# Side-chain swaps in a minibinder against exodeoxyribonuclease 7 small subunit

Our target is the exodeoxyribonuclease 7 small subunit from Bacillota.

Target sequence: MDNKLKNIPFEKAIEDLESVVKKLEEGNLSLDDSLKYFKKGIELYKHCNNTLENAEGKVKLILENEENVEEVQFKENE

Starting binder: SSDKKKLLKLSDKFSKTLDKISDNLEKMLEKDPDNEEAKEIYSVIKEGIQKLKDLIKKLIEPMIKILN

This is the structural model for those sequences.
């Protein structure tokens, strides 16, 4: 189980989001193009946020599995 | 002006969502501070949260200027 957040979808989404931000900061875009890039940026943010929420869920499962295994063993011996 | 306030509220909502993830993970790790696997995953998530918070602010600031 590796740090997939570092390597593939999250890091690339961050790089793409950085590119969108740079385009908007340059100020050379028409209003229509600025809205298209902004929409792309919001989509990238939502993807990154979902990725972080999934990783949070994996941490929760790791910690809960340790507790659940111990609790189940005690109840079975009762 | 009204659009500016809406964009600033959006930025704040996104940042607070990310802060909630970080806060939840810190509380869970305080209960099990010896879990090195969870610590490693948290370190990656925390770095990603900070990068994403910075980027969402930079995404919204230019739009405020463009909509003025």
């Amino acid at each position: 189980m590796d740090n997939k957040l570092k390597n593939i979808p999250f890091e690339k989404a961050i790089e793409d989001l950085e590119s969108v931000v740079k385009k908007l900061e340059e100020g050379n875009l028409s209003l229509d193009d600025s809205l298209k890039y902004f929409k792309k940026g919001i989509e990238l943010y939502k993807h990154c946020n979902n990725t972080l929420e999934n990783a949070e869920g994996k941490v929760k499962l790791i910690l809960e599995n340790e507790e659940n295994v111990e609790e189940v063993q005690f109840k079975e011996n009762e | 002006s009204s659009d500016k306030k809406k964009l600033l509220k959006l930025s704040d909502k996104f940042s607070k969502t990310l802060d909630k993830i970080s806060d939840n993970l810190e509380k869970m790790l305080e209960k099990d501070p010896d879990n090195e696997e969870a610590k490693e995953i948290y370190s990656v998530i925390k770095e990603g949260i900070q990068k994403l918070k910075d980027l969402i602010k930079k995404l919204i600031e230019p739009m405020i200027k463009i909509l003025n």

Every structure and binding outcome here is computed, and none has been measured.

## Trial 1: Ile41Phe, Lys58His

We begin in the binder's second helix with Ile41Phe and Lys58His, and predicted binding stays about level. The larger Phe41 keeps the contact with target Val59 and also reaches target Ile62. His58 trades packing against target Val21 for a hydrogen bond to target Glu25, while binder Lys51 picks up target Ile14 and a salt bridge to target Glu18. These additions bring no clear gain, so the starting design remains the current lead.

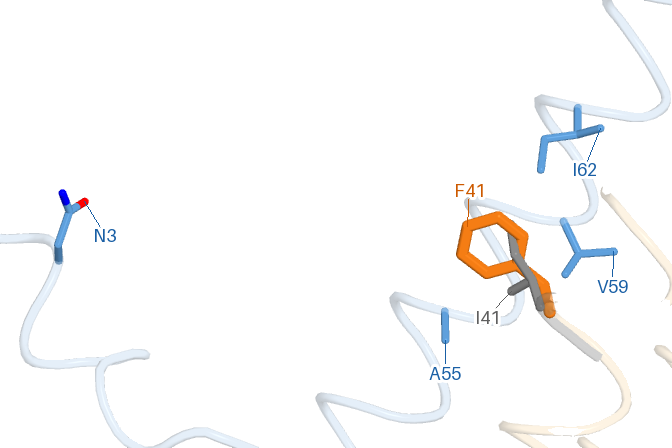
Ile41Phe near target Val59 and Ile62, with the old side chain gray, the new one orange and target residues blue. Only one of the repeated predictions is pictured each time, with dashes for its possible hydrogen bonds; some don't hold up in repeat predictions, and the text doesn't count them.

## Trial 2: Ile45Val, Leu52Phe

With Ile45Val and Leu52Phe, the design is predicted to bind far worse. In the current lead's second helix, Ile45 rests on target Ala55, and Leu52 on target Tyr45 and Cys48. The variant cannot be placed reliably, so its contacts are unknown. A rigid ring at 52 may crowd the interface, but we can't separate the swaps.

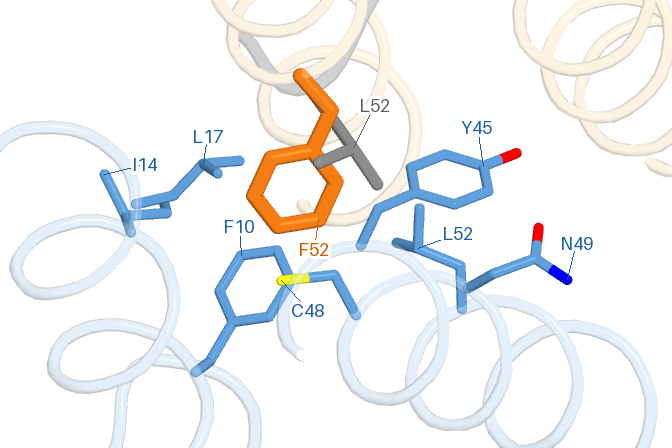
Leu52Phe among target Phe10, Ile14, Tyr45 and Cys48.

## Trial 3: Leu25Ile, Ala38Gln, Ile49Phe, Ile56Phe

Next come Leu25Ile, Ala38Gln, Ile49Phe and Ile56Phe, together expected to hurt badly. Beforehand, binder Leu25 meets target Glu56 and Val59, Ala38 meets target Leu63, Ile49 grazes target Leu52, and Ile56 meets target Tyr45. Afterward there is no trustworthy arrangement to inspect. The second-helix swaps all add bulk, so crowding is plausible.

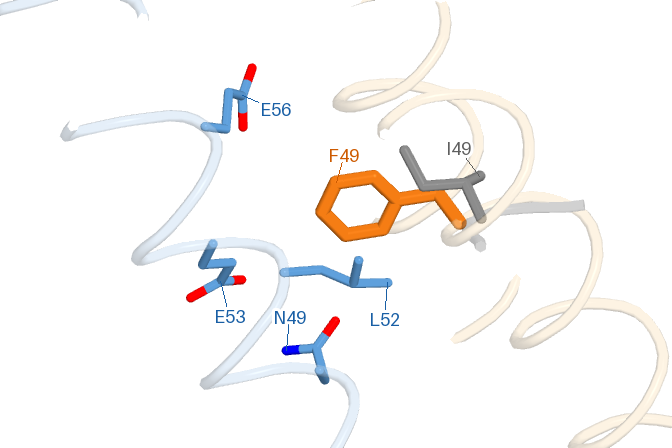
Ile49Phe beside target Asn49, Leu52 and Glu53.

## Trial 4: Leu25Phe, Glu37Asp, Pro62Leu, Met63Leu

Combining Leu25Phe, Glu37Asp, Pro62Leu and Met63Leu gives a design predicted to bind much worse. These swaps disturb both ends of the interface. At one, binder Leu25 and Glu37 cover target Glu56, Val59 and Ile62; at the other, binder Pro62 and Met63 cover target Leu24, Glu25, Ser34 and Phe38. The variant's placement is too uncertain to show what fails.

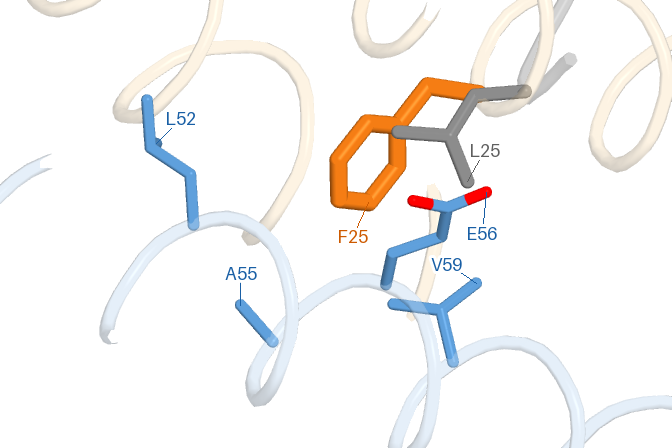
Leu25Phe facing target Ala55, Glu56 and Val59.

## Trial 5: Phe14Leu, Leu59Val

Now take Phe14Leu and Leu59Val, a pair expected to hurt severely. In the current lead, first-helix Phe14 lies against target Ile42 and Tyr45, with a backbone hydrogen bond to the latter. Binder Leu59 nestles among target Val21, Phe38, Gly41 and Ile42. Smaller side chains could leave this hydrophobic surface underfilled, though no dependable model of the variant confirms it.

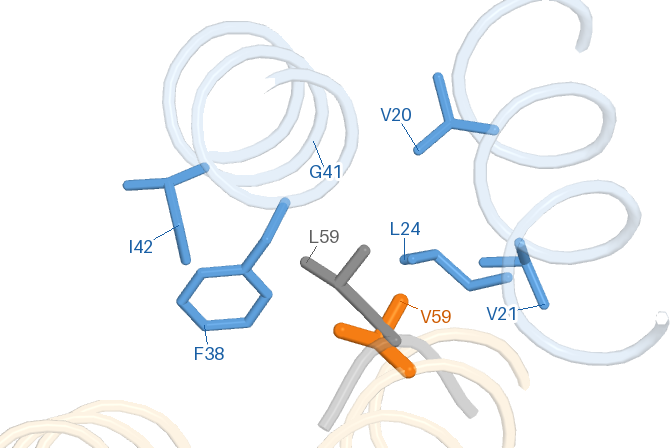
Leu59Val, laid onto the earlier design's pose, near target Val21, Phe38, Gly41 and Ile42.

## Trial 6: Glu30Ala, Lys58Arg

Make Glu30Ala and Lys58Arg, and the design is predicted to bind far better. First-helix position 30 has no lasting target contact either way. Arg58 keeps lysine's packing against target Val21 and adds a salt bridge to target Glu25, so arginine's long, charged reach is the likelier explanation, although alanine may also steady the helix. Elsewhere, binder Lys51 gains target Ile14 and Met28 loses target Leu63. This becomes the current lead.

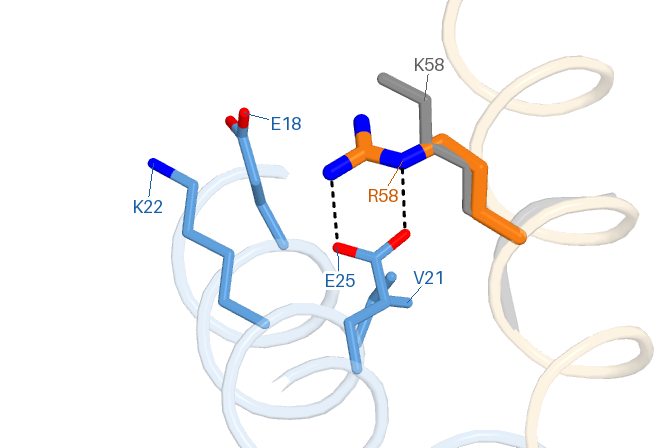
Lys58Arg alongside target Val21 and Glu25.

## Trial 7: Pro62Val, Met63Ile

Pro62Val and Met63Ile make little predicted difference. Late in the second helix, Val62 inherits the contacts with target Leu24 and Glu25, and Ile63 those with target Ser34 and Phe38. Binder Asn35 loses its hydrogen bond to target Glu66, and Ile60 leaves target Phe38. Both swapped positions seem tolerant, but neither swap is kept.

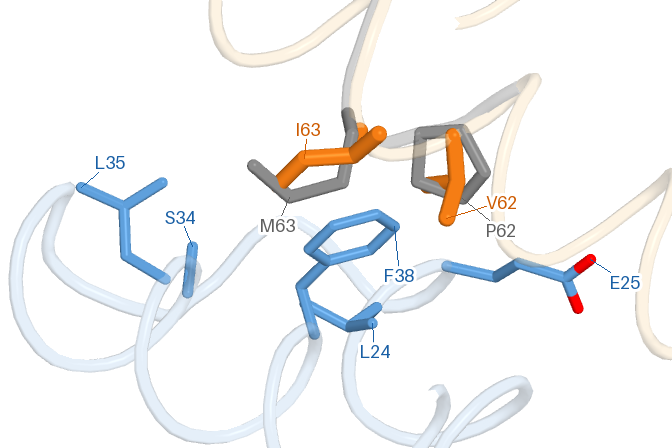
Met63Ile and Pro62Val with target Leu24, Glu25, Ser34 and Phe38.

## Trial 8: Leu29Ile, Ile45Ser

The next pair, Leu29Ile and Ile45Ser, is expected to help. First-helix position 29 gives up target Leu63 and only brushes target Val59. Small, polar Ser45 just skims target Leu52 and Ala55, where isoleucine sat against the alanine.

Around them, binder Asn24, Met28 and Ile41 gain packing with target Glu56, Val59 and Ala55, respectively. Binder Ile21 loses target Glu53 and Glu56, and binder Leu52 loses target Tyr45. The helices may be resettling, but the contacts don't clearly explain the gain. Both swaps enter the current lead.

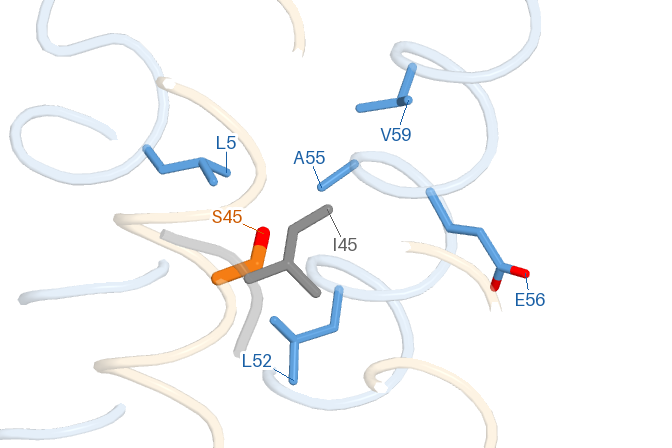
Ile45Ser opposite target Leu52 and Ala55.

## Trial 9: Met28Tyr, Met63Phe

A design carrying Met28Tyr and Met63Phe is predicted to bind far worse. First-helix Tyr28 holds target Val59 and Lys60 and adds target Leu63. Binder Phe63 holds target Ser34 and Phe38 and adds target Leu24 and Leu35. So both rings touch more of the target, which leaves the loss unexplained.

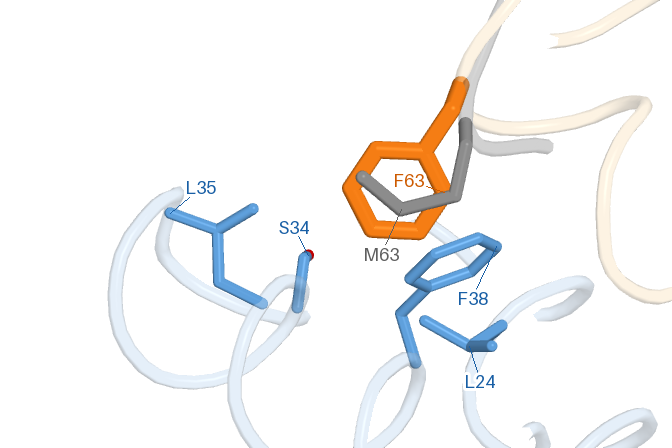
Met63Phe amid target Leu24, Ser34, Leu35 and Phe38.

## Trial 10: Ser2Lys, Thr17Asp, Pro62Ala, Met63Phe

Here we have Ser2Lys, Thr17Asp, Pro62Ala and Met63Phe, and the result is predicted to bind better. In the first helix, position 2 still makes no consistent contact, and 17 still only grazes target Tyr45 and Asn49. Ala62 keeps target Leu24 and Glu25, and alanine generally suits a helix better than proline. Phe63 exchanges target Ser34 for Leu35, a greasier partner, while staying on target Phe38. Binder Ile66 gains target Ser34, and Phe14 loses target Ile42.

Notice that Met63Phe also appears in trial 9, so the accompanying swaps seem to matter. All four join the current lead.

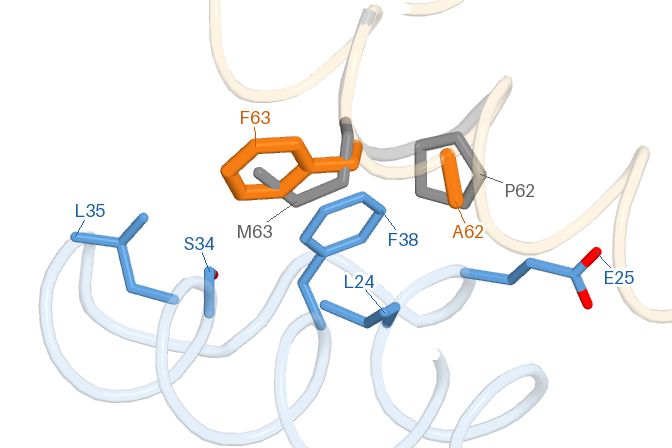
Met63Phe and Pro62Ala near target Leu24, Glu25, Leu35 and Phe38.

## Trial 11: Lys51Arg, Phe63Tyr

After Lys51Arg and Phe63Tyr, predicted binding is essentially unchanged. Second-helix Arg51 leans on target Ile14 just as lysine does. Tyr63 retains target Leu35 and Phe38 and also touches target Ser34. The extra hydroxyl appears to fit without adding much, and the current lead stands.

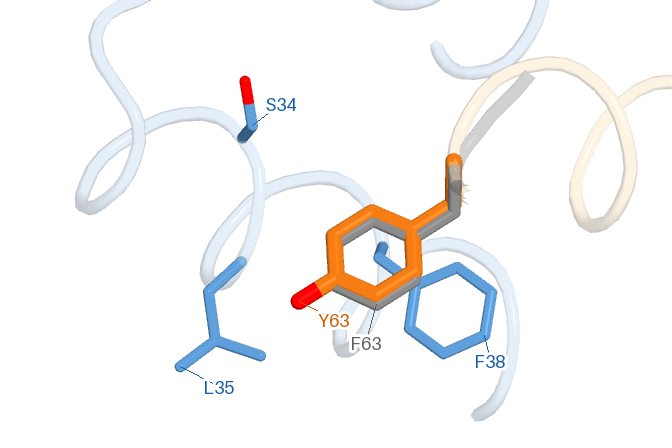
Phe63Tyr beside target Ser34, Leu35 and Phe38.

## Trial 12: Asp3Ile, Glu40Ala

Asp3Ile and Glu40Ala are expected neither to help nor to hurt. Each helix loses a negative charge, but neither position engages the target consistently, before or after. That probably explains the indifference, and we keep neither swap.

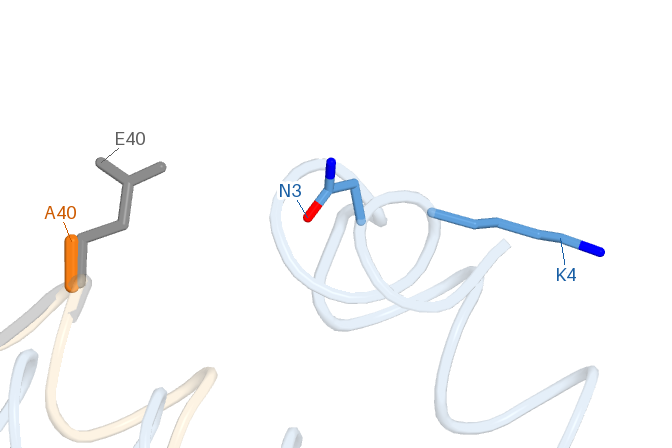
Glu40Ala shown with target Asn3 and Lys4.

## Trial 13: Asn24Lys, Ala38Gly, Ile49Gln, Phe63Trp

Together, Asn24Lys, Ala38Gly, Ile49Gln and Phe63Trp are expected to hurt greatly. Lys24 turns a hydrogen bond with target Glu56 into a salt bridge, Gln49 stays on target Leu52, and Trp63 adds target Ser34. Gly38, however, loses target Leu63. Binder Leu7, Leu18 and Met28 lose target Phe38, Tyr45 and Lys60, respectively, though binder Leu52 regains target Tyr45. Glycine may loosen the second helix, and polar glutamine may suit leucine poorly, but no single cause is isolated.

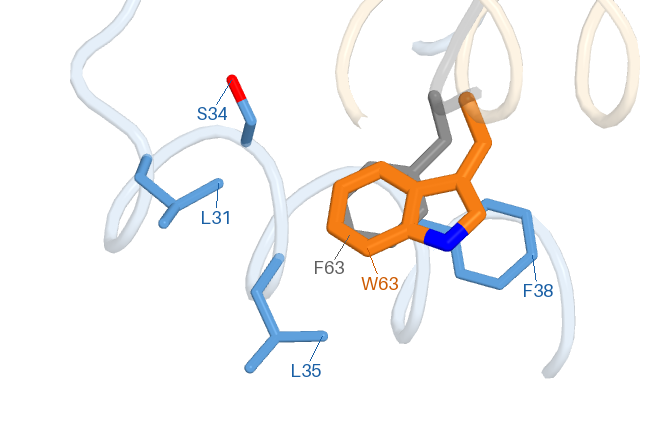
Phe63Trp near target Leu31, Ser34, Leu35 and Phe38.

## Trial 14: Glu40Tyr, Leu59Ile

With Glu40Tyr and Leu59Ile, the design is predicted to bind about as well as the current lead, which stays. Tyr40 merely brushes target Asn3 and Leu5. Ile59 keeps target Val21, Phe38 and Gly41, exchanging target Ile42 for Leu24. An equally large hydrophobic side chain apparently fills this site adequately.

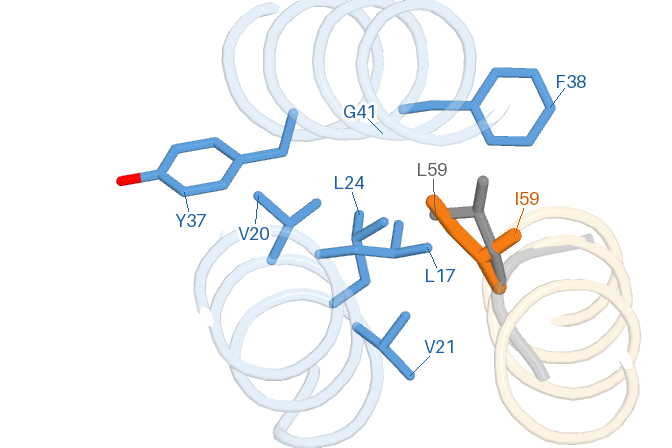
Leu59Ile among target Val21, Leu24, Phe38 and Gly41.

## Trial 15: Phe14Tyr, Met28Tyr, Glu40Lys, Glu61Met

Phe14Tyr, Met28Tyr, Glu40Lys and Glu61Met leave predicted binding much the same. Tyr14 preserves the packing and backbone hydrogen bond with target Tyr45, and Tyr28 preserves the contacts with target Val59 and Lys60. Binder positions 40 and 61 still lack stable target partners, while loop residue Asp32 slips off target Leu63. With the interface largely intact, a tie makes sense, and nothing is carried forward.

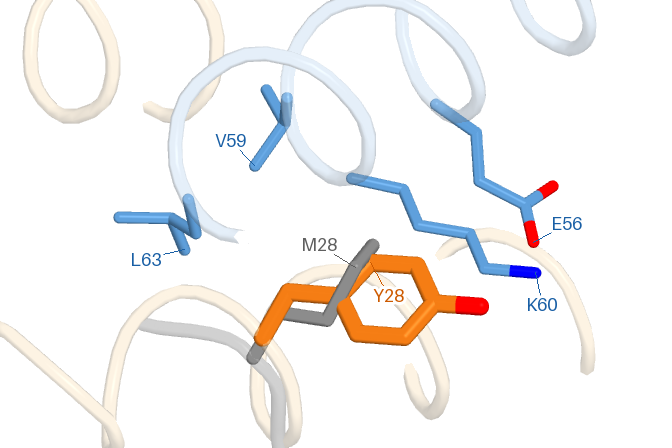
Met28Tyr next to target Val59 and Lys60.

## Trial 16: Phe14Asn, Met28Tyr

Pair Phe14Asn with Met28Tyr, and the design is predicted to bind worse. Asn14 retains the packing and backbone hydrogen bond with target Tyr45, Tyr28 adds target Glu56, and binder Leu52 trades target Phe10 for Tyr45. Since Tyr28 is tolerated in trial 15, suspicion falls on losing the ring at 14, though the other swaps there prevent a clean comparison.

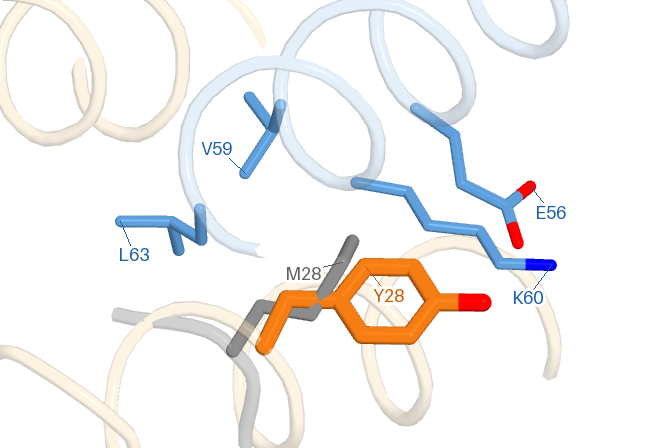
Met28Tyr with target Glu56, Val59, Lys60 and Leu63.

## The final design and what this target wants

The overall best comes from trial 10 and is predicted to bind far better than the start, with a confidently modelled interface. It carries Ser2Lys, Thr17Asp, Leu29Ile, Glu30Ala, Ile45Ser, Lys58Arg, Pro62Ala and Met63Phe.

Final binder: SKDKKKLLKLSDKFSKDLDKISDNLEKMIAKDPDNEEAKEIYSVSKEGIQKLKDLIKRLIEAFIKILN

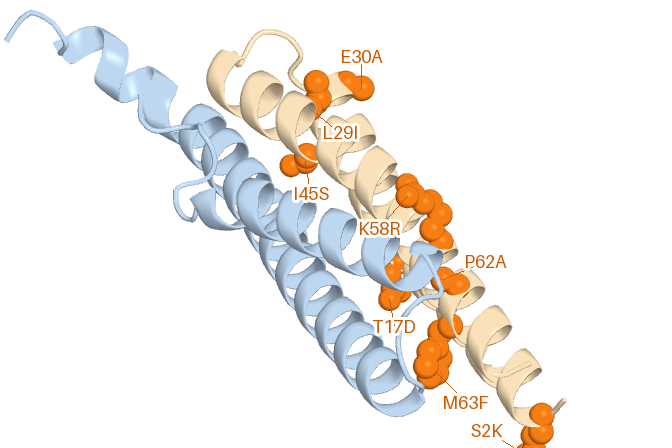
The whole final complex, with the target pale blue, the binder pale orange and side chains that differ from the start as orange spheres.

So what do the predictions favor? First, a long hydrophobic face. Binder Leu52, Leu55, Ile56 and Leu59 cover the target's surface around Ile14, Leu17, Val21, Phe38 and Tyr45, with isoleucine also acceptable at 59. Farther along, binder Leu25, Met28, Ala38 and Ile41 cover the patch around target Val59 and Leu63.

Second, they favor an arginine at binder position 58 that reaches target Glu25, and probably an aromatic ring at 14 against target Tyr45. Alanine at 62 works with phenylalanine or tyrosine at 63, beside target Leu35 and Phe38, and a small serine suffices at 45. These preferences all come from combined swaps, so each is an inference.

Finally, the predictions disfavor combinations that add bulk at binder positions 25, 38, 49, 52 or 56, shrink 14 or 59, or put glycine at 38 with glutamine at 49. Extra contacts alone are a poor guide: the favored side chains seem to be those that match the space and chemistry the target offers.